Biochemist: The target is a PEP-CTERM sorting domain-containing protein from Verrucomicrobiaceae: MKNPSQKRLLTLSHKGLILAPLVLAWTTSTAHSALHLAFGVDTDSGSTNFDRIMVRDLHGDHYHTFSQNNGDPGSHIPAPFTLVPGGSTATFNLAAMDISPFSQSRYTTALSPAGDFHLELTALLGPGSENLTVLFWHGDHTHTMAVGGSAEHLELDEILDIELRLPAEAELGSYTAEFRIVDESGNYTDSPTFSINANAIPEPSSLLLTLLGATALLRRKR

The starting minibinder has 66 residues: MEFDITVDEAIARIRERFGPDTEVIAQWPAKRARQERKVLLFYAQDGDDYFFVEVDEEGNAEIFPQ

A model of the two together, with the target as the first chain:
């Protein structure tokens, strides 16, 4: 018995199976919701980074240099944030941290008041004419950071939020904001540059409508 | 920085929430600049898990950031 209905059902089942993995992949690929950056000064007189500002994250019983510098052994490149143009945003935070008591630490604190630490935006990279908006939070309001603009002062006793947004007209694809920390007092060497990456994806309802449209198109071929 | 609970009280709240064997490795007084809220920030260990915890002036301990 050759049943055309059976063949059509199998085709619909395959499309349903494709939808299920796409939905699962979408829900499991949520933006990196917590990126915690620590900055401090390397005070190890034997280090090639002695008296330099370092930006790091903590991972397990040690930490990695958070850097996009090629050839930096042990550097960690965190997963990109996921952004929706005109929609969801991402936030990371930055704080001065004294991690010298942590037995795996490779630097001591920059909590000394001798530094005057500022965050600079050094580059914005993206596929089109629209790019990331980088918002530095000052209490209940923001300053938009600009490449080559004024550096944002970092209070040593504050946890500071930096928010990344894309305008609705931004192209989908990969975006990068590049930063460094400088000491305007002149006591410490500038940090290496470090990058925060983001991927622009379609709004979830657009993905659902596209999938529904594809399913409807398949029905029309019957 | 003036803070309504002690460090020892904050550590007790961390252990209450995350387990009695939770170790505090490091601690800092801090202010959430965006929310203008004072917290105590801790780096903690529970077995092989390392995490940041903030404790507010009401003694609420949360995985950082919340």
């Amino acid at each position: 018995m050759k049943n055309p209905s059976q063949k059509r059902l199998l085709t619909l089942s395959h499309k349903g199976l494709i939808l299920a993995p796409l939905v699962l992949a979408w829900t499991t690929s949520t933006a990196h919701s917590a990126l915690h950056l620590a900055f401090g000064v390397d005070t190890d007189s034997g280090s090639t980074n002695f008296d330099r500002i370092m930006v790091r994250d903590l991972h397990g019983d040690h930490y990695h240099t958070f850097s996009q510098n090629n050839g930096d052994p042990g550097s960690h490149i965190p997963a990109p944030f996921t952004l929706v143009p005109g929609g969801s945003t991402a936030t990371f935070n930055l704080a001065a941290m004294d991690i010298s008591p942590f037995s795996q630490s490779r630097y001591t604190t920059a909590l000394s008041p001798a530094g005057d630490f500022h965050l600079e935006l050094t580059a914005l990279l993206g596929p089109g004419s629209e790019n990331l908006t980088v918002l530095f939070w000052h209490g209940d309001h923001t300053h938009t950071m600009a490449v080559g603009g004024s550096a944002e002062h970092l209070e040593l006793d504050e946890i500071l939020d930096i928010e990344l947004r894309l305008p609705a007209e931004a192209e989908l694809g990969s975006y990068t904001a590049e930063f460094r920390i400088v000491d305007e007092s002149g006591n410490y060497t500038d940090s290496p540059t470090f990058s925060i990456n983001a991927n622009a994806i379609p709004e979830p309802s657009s993905l659902l409508l596209t999938l529904l449209g594809a399913t409807a198109l398949l029905r029309r071929k019957r | 920085m003036e803070f309504d609970i002690t460090v020892d009280e904050a550590i007790a709240r961390i252990r209450e929430r995350f387990g009695p064997d939770t170790e505090v490795i490091a601690q800092w007084p801090a202010k959430r600049a965006r929310q203008e809220r004072k917290v105590l920030l801790f780096y903690a260990q529970d077995g092989d898990d390392y995490f940041f915890v903030e404790v507010d002036e009401e003694g609420n301990a949360e995985i950082f950031p919340q």

Where do they meet?

Structural biologist: Every structure and change in binding here is computed, not measured. Binder K31 and A33 make backbone hydrogen bonds along target D157 to I159, and binder R34 forms salt bridges with target D161 and E163. The binder's sheet also covers target H36, L58, M97 and F102. We compare each design with the reference, the best so far.

Biochemist: What does R17E do? Binder R17 sits in the helix, with no consistent target contact.

Structural biologist: Predicted binding is reduced, and the binder cannot be placed reliably. Reversing the charge might matter near an acidic site, but no direct contact explains it.

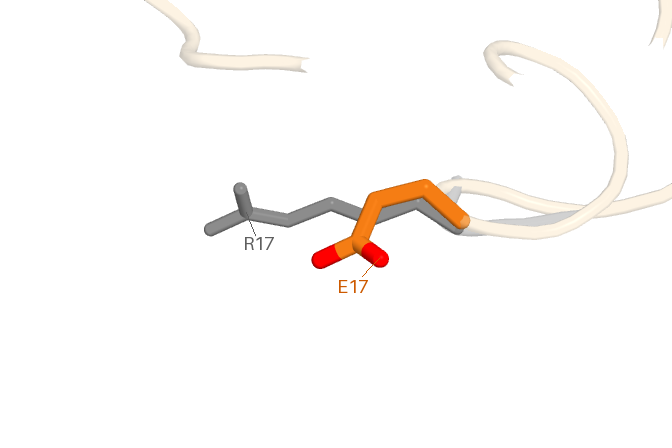
R17E, with no target residue nearby; close-ups show old side chains in gray, new ones in orange and target residues in blue. These views use one predicted model apiece and draw its polar contacts as dashes; the text follows the consensus of the predictions, so the two can differ.

Biochemist: And V53A? Binder V53, in the third strand, also lacks a lasting target contact.

Structural biologist: Predicted binding is improved, making this the reference. A53 stays out of contact, but the binder shifts: its M1 reaches target D157, while its L41 loosens from target I159. The benefit is presumably indirect.

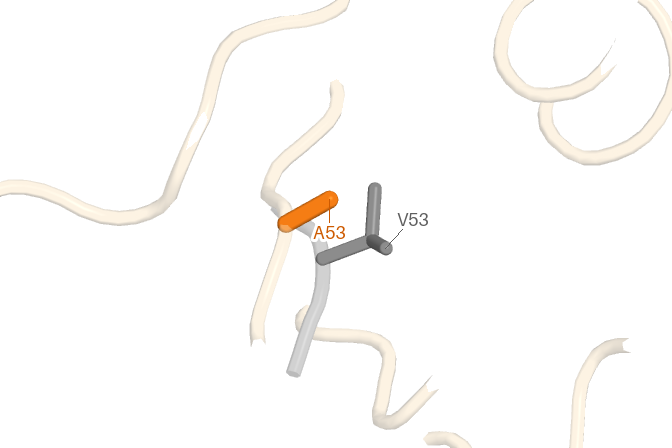
V53A, with no target residue close enough to show.

Biochemist: What about R34N/F52W? Binder loop residue R34 lies against target W137 and D161, and F52, in the binder's third strand, against target H36 and L58.

Structural biologist: Predicted binding is much weaker, with no reliable arrangement. Asparagine removes a positive charge beside target acids, and tryptophan may crowd the interface. Either could be responsible.

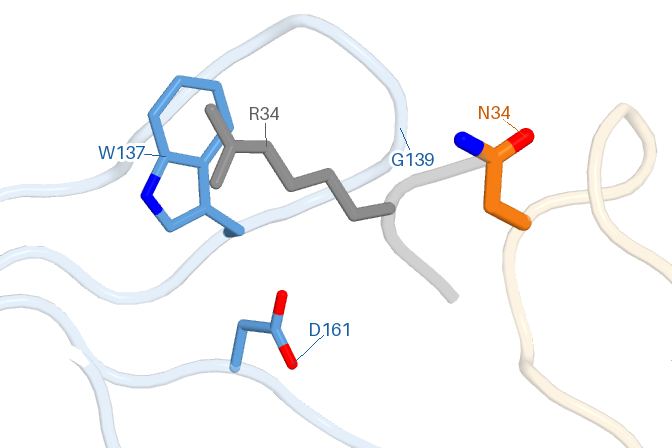
R34N beside target W137, G139 and D161.

Biochemist: How does L41W/F52H fare? Binder L41, in the second strand, only grazes target M97 and I159, while binder F52 meets target H36 and L58.

Structural biologist: It reduces predicted binding. W41 contacts target H36 and I159 and H52 keeps the old partners, but the binder moves and its F64 loses target N93 and I159. Extra bulk at 41 or polarity at 52 may disturb the fit.

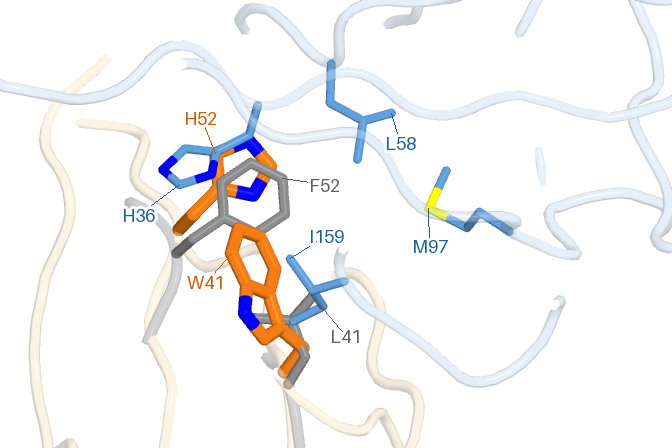
L41W/F52H among target H36, L58, M97 and I159.

Biochemist: And Q66Y, where the binder's terminal glutamine just brushes target A34?

Structural biologist: Predicted binding is weaker. Y66 makes a backbone hydrogen bond to target H36, but in the shifted complex binder Y43, F52 and F64 lose target L58, H36 and N93, respectively. Those losses may outweigh the packing gained elsewhere.

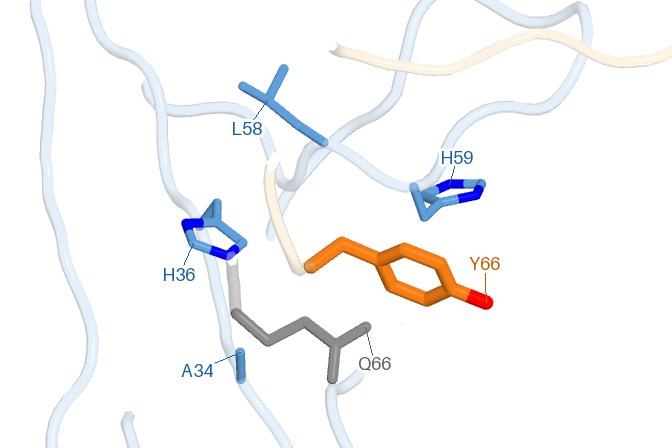
Q66Y near target A34, H36, L58 and H59.

Biochemist: What happens with I25W/R34S? Binder I25, in the first strand, touches target F102, and binder R34 meets target W137 and D161.

Structural biologist: Predicted binding is greatly reduced, and no convincing complex emerges. Both designs lacking R34 do poorly, suggesting its long, positive side chain matters, although each includes another swap that adds a bulky tryptophan.

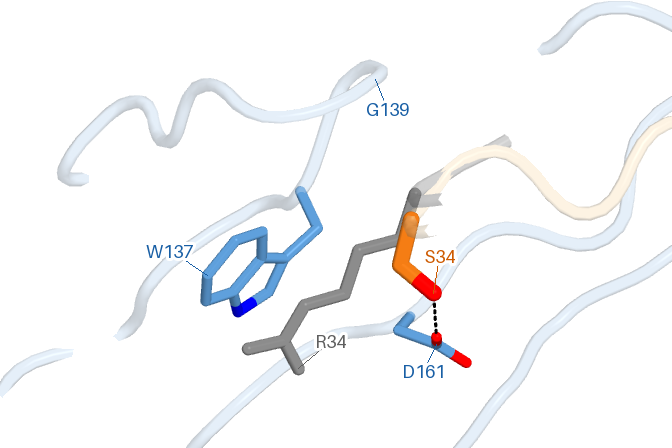
R34S beside target W137, G139 and D161.

Biochemist: How about Y50N? That tyrosine, in the binder's third strand, rests on target G60 and D61.

Structural biologist: This design has weaker predicted binding. N50 touches target D61 and pairs with its backbone, but the binder shifts, and its A33 loses the hydrogen bond to target G139. A local gain seems to cost contact elsewhere.

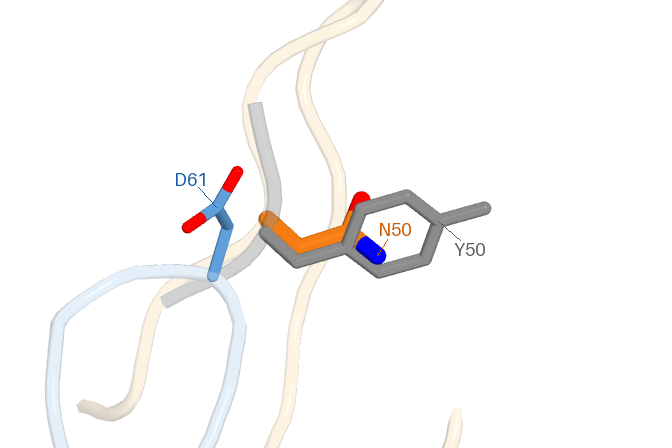
Y50N next to target D61.

Biochemist: And E36K? Binder E36, in the second strand, touches target G139.

Structural biologist: Predicted binding is reduced, and the binder's placement becomes uncertain. Lysine might seem attractive with target D140 nearby, so the contacts do not explain this result.

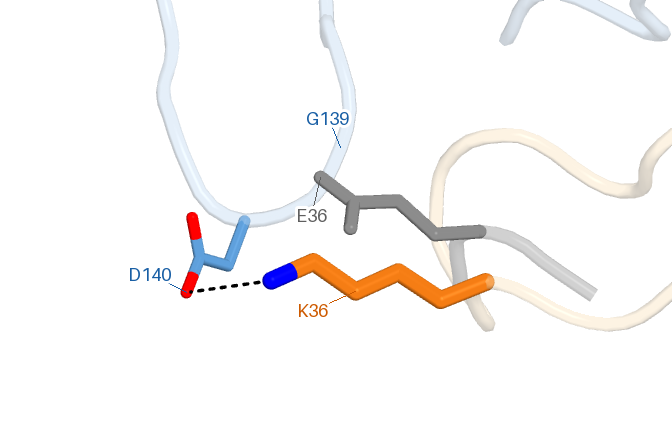
E36K near target G139 and D140.

Biochemist: What does R32H do? Binder R32, in the first strand, leans on target I159.

Structural biologist: Predicted binding is stronger, so R32H joins V53A in the reference. Histidine keeps that contact. Binder F52 gains target F102, while binder Y43 loses target L58 and its hydrogen bond to target G60. This mixed exchange offers no clear cause.

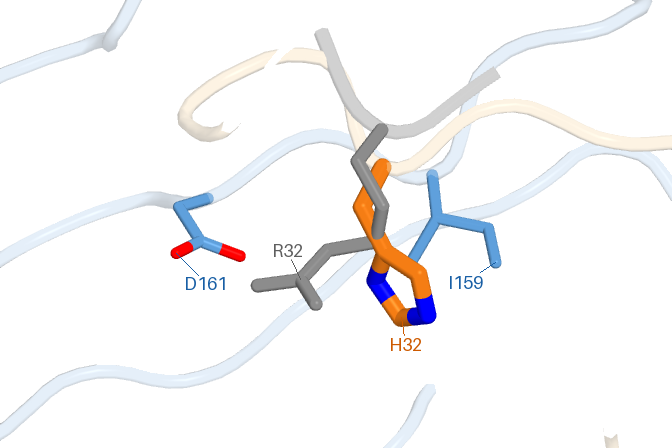
R32H beside target I159 and D161.

Biochemist: What about A33S/F64Y? Binder loop residue A33 makes backbone hydrogen bonds with target G139 and I159 and touches target E158. Binder F64, in the fourth strand, meets target L58 and I159.

Structural biologist: The pair makes predicted binding much weaker, leaving no dependable complex. Each swap adds a hydroxyl, which can be costly to bury without a partner, but their effects cannot be separated.

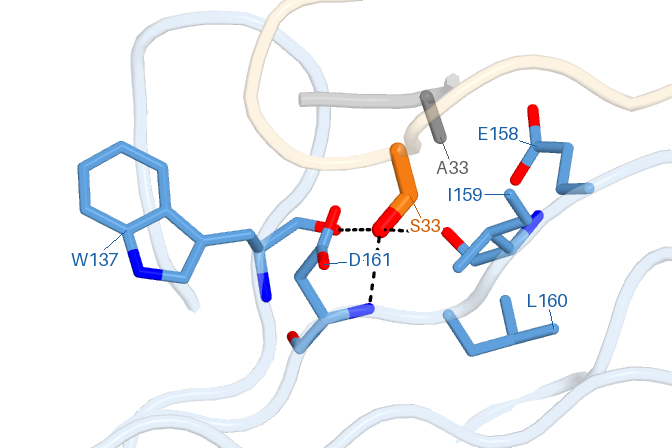
A33S among target W137, E158, I159, L160 and D161.

Biochemist: And V39M/F52I? Binder V39, in the second strand, scarcely reaches target I159, while binder F52 now contacts target L58, M97 and F102.

Structural biologist: Predicted binding is sharply reduced, and the binder has no clear position. Branched isoleucine may cover that hydrophobic patch less well than a flat ring, or the longer methionine may crowd its neighbors.

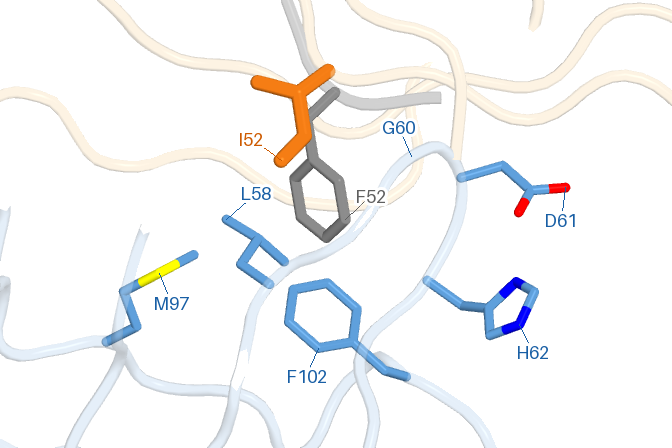
F52I near target L58, G60, D61, H62, M97 and F102.

Biochemist: How does M1Q/W28H fare? Binder M1 touches target D157, and binder W28, in the first strand, lies on target M97 and F102.

Structural biologist: Predicted binding is far weaker, without a trustworthy arrangement. Both swaps replace hydrophobic surface with polar groups, so lost packing at either position is plausible.

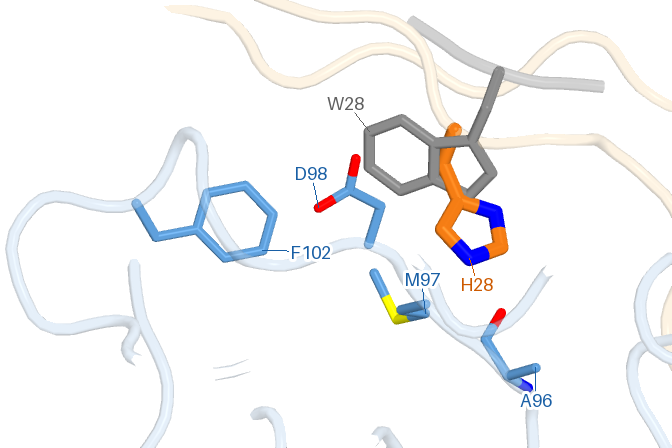
W28H beside target A96, M97, D98 and F102.

Biochemist: What about Y50I? In this reference, binder Y50 contacts target D61.

Structural biologist: Predicted binding is essentially unchanged, so the reference stays. I50 pairs with the backbone of target H64, and binder F52 and I63 gain target I99 and Y63, respectively. Binder A33 loses its bond to target G139, as with Y50N, but here the new packing may compensate.

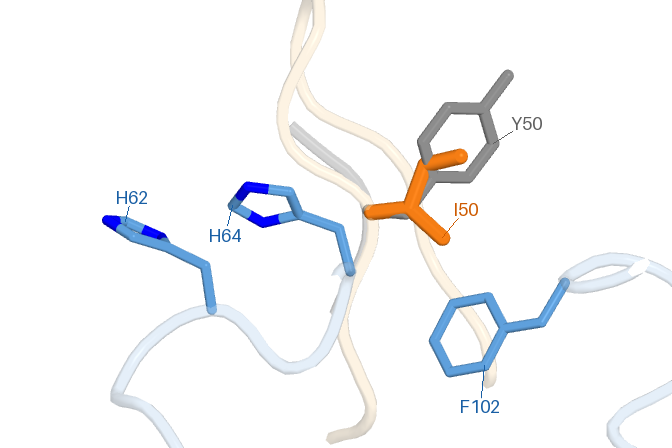
Y50I near target H62, H64 and F102.

Biochemist: And K31D/L41P? Binder K31, in the first strand, pairs with the backbone of target D157 and I159 and forms a salt bridge with target E158. Binder L41 skims target I159.

Structural biologist: Predicted binding is greatly reduced, with no credible placement. Aspartate could be repelled by the target's acids, while proline, lacking a backbone NH, could disrupt the binder's sheet.

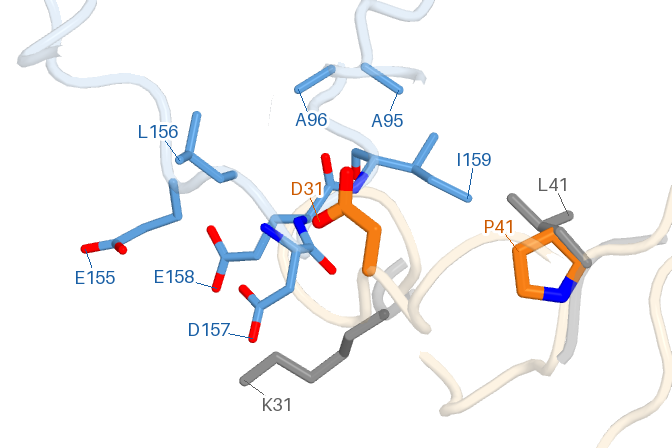
K31D/L41P with target A95, A96 and E155 through I159.

Biochemist: What happens with R17E/A30F? Binder R17 still has no regular partner, and binder A30, in the first strand, touches target I159.

Structural biologist: Predicted binding is improved, and both swaps enter the reference. F30 spreads across target A95, A96, M97, D157, E158 and I159. The binder shifts, and its W28 gains a hydrogen bond to the backbone of target D98. The ring probably fills space that alanine leaves empty. Since R17E alone weakens predicted binding in the starting design, A30F is the likelier contributor, though it never appears alone.

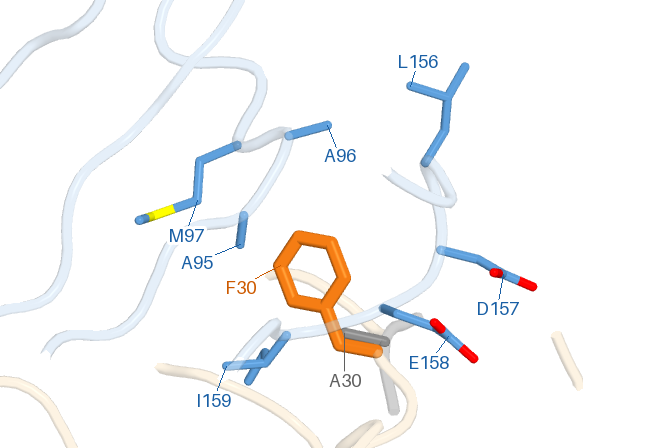
A30F among target A95 through M97 and L156 through I159.

Biochemist: How about K31I/H32R? Binder K31 retains its backbone bonds to target D157 and I159, though no longer its salt bridge, and binder H32 touches target I159.

Structural biologist: This gives stronger predicted binding and becomes the reference. I31 preserves the backbone pairing, and the restored R32 touches target I159 while adding a salt bridge to target D161. Isoleucine's preference for strands may help, as may that bridge, which arginine lacks in the earlier setting where histidine is favored. Neither swap can take sole credit.

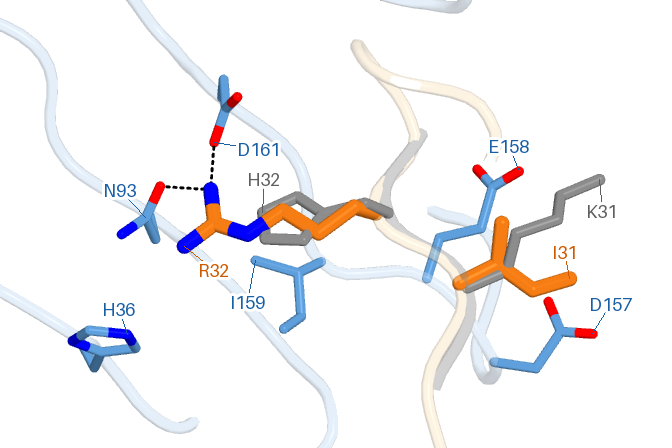
K31I/H32R with target H36, N93, D157, E158, I159 and D161.

Biochemist: And E62N? Binder E62, in the fourth strand, makes only glancing contact with target H32.

Structural biologist: Predicted binding is reduced. N62 has no consistent partner, binder L41 and E54 lose their contacts with target H36, and binder F52 loses target M97. The effect is probably indirect.

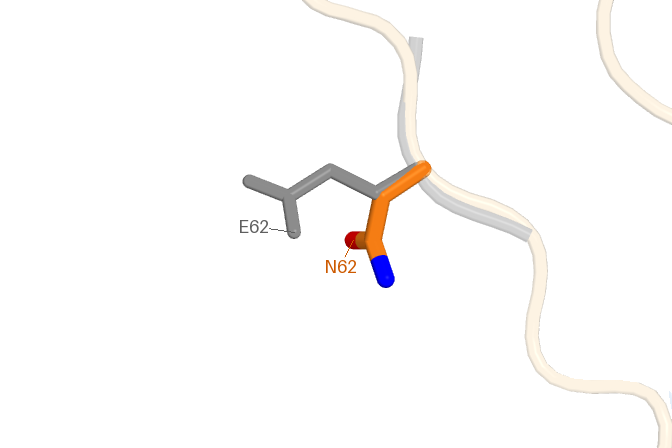
E62N, with no target residue close enough to show.

Biochemist: Which design is best overall?

Structural biologist: The one carrying R17E/A30F/K31I/V53A, with position 32 back to arginine. Its predicted binding is much stronger than the starting design's, and its interface is modelled with confidence.

Its sequence is: MEFDITVDEAIARIREEFGPDTEVIAQWPFIRARQERKVLLFYAQDGDDYFFAEVDEEGNAEIFPQ

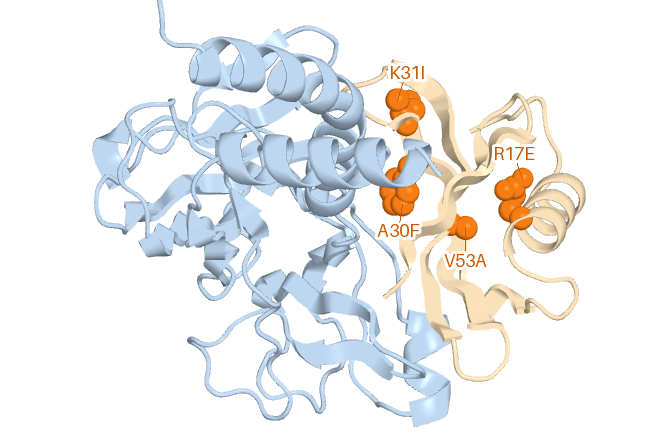
The final complex, with the target pale blue, the binder pale orange and side chains that differ from the start as orange spheres.

Biochemist: So what does this target want from a binder?

Structural biologist: The predictions favor backbone pairing from binder positions 31 and 33 to target D157, I159 and G139, with isoleucine fitting at 31 and alanine at 33. Beside these, they favor phenylalanine at binder position 30, reaching toward target A95 through M97, and arginines at 32 and 34 facing target D161 and E163, although the preference at 32 depends on its surroundings.

They also favor retaining the binder's hydrophobic face, I25, W28, L41, Y43, F52 and F64, over target H36, L58, M97 and F102. Binder position 50 tolerates isoleucine better than asparagine, and alanine is preferred to valine at 53.

In the binder, the predictions argue against E36K, E62N and Q66Y. Less certainly, because the evidence comes from paired swaps, they discourage shortening R34, replacing F52, making the hydrophobic face more polar, and placing an acid at 31 or a proline at 41.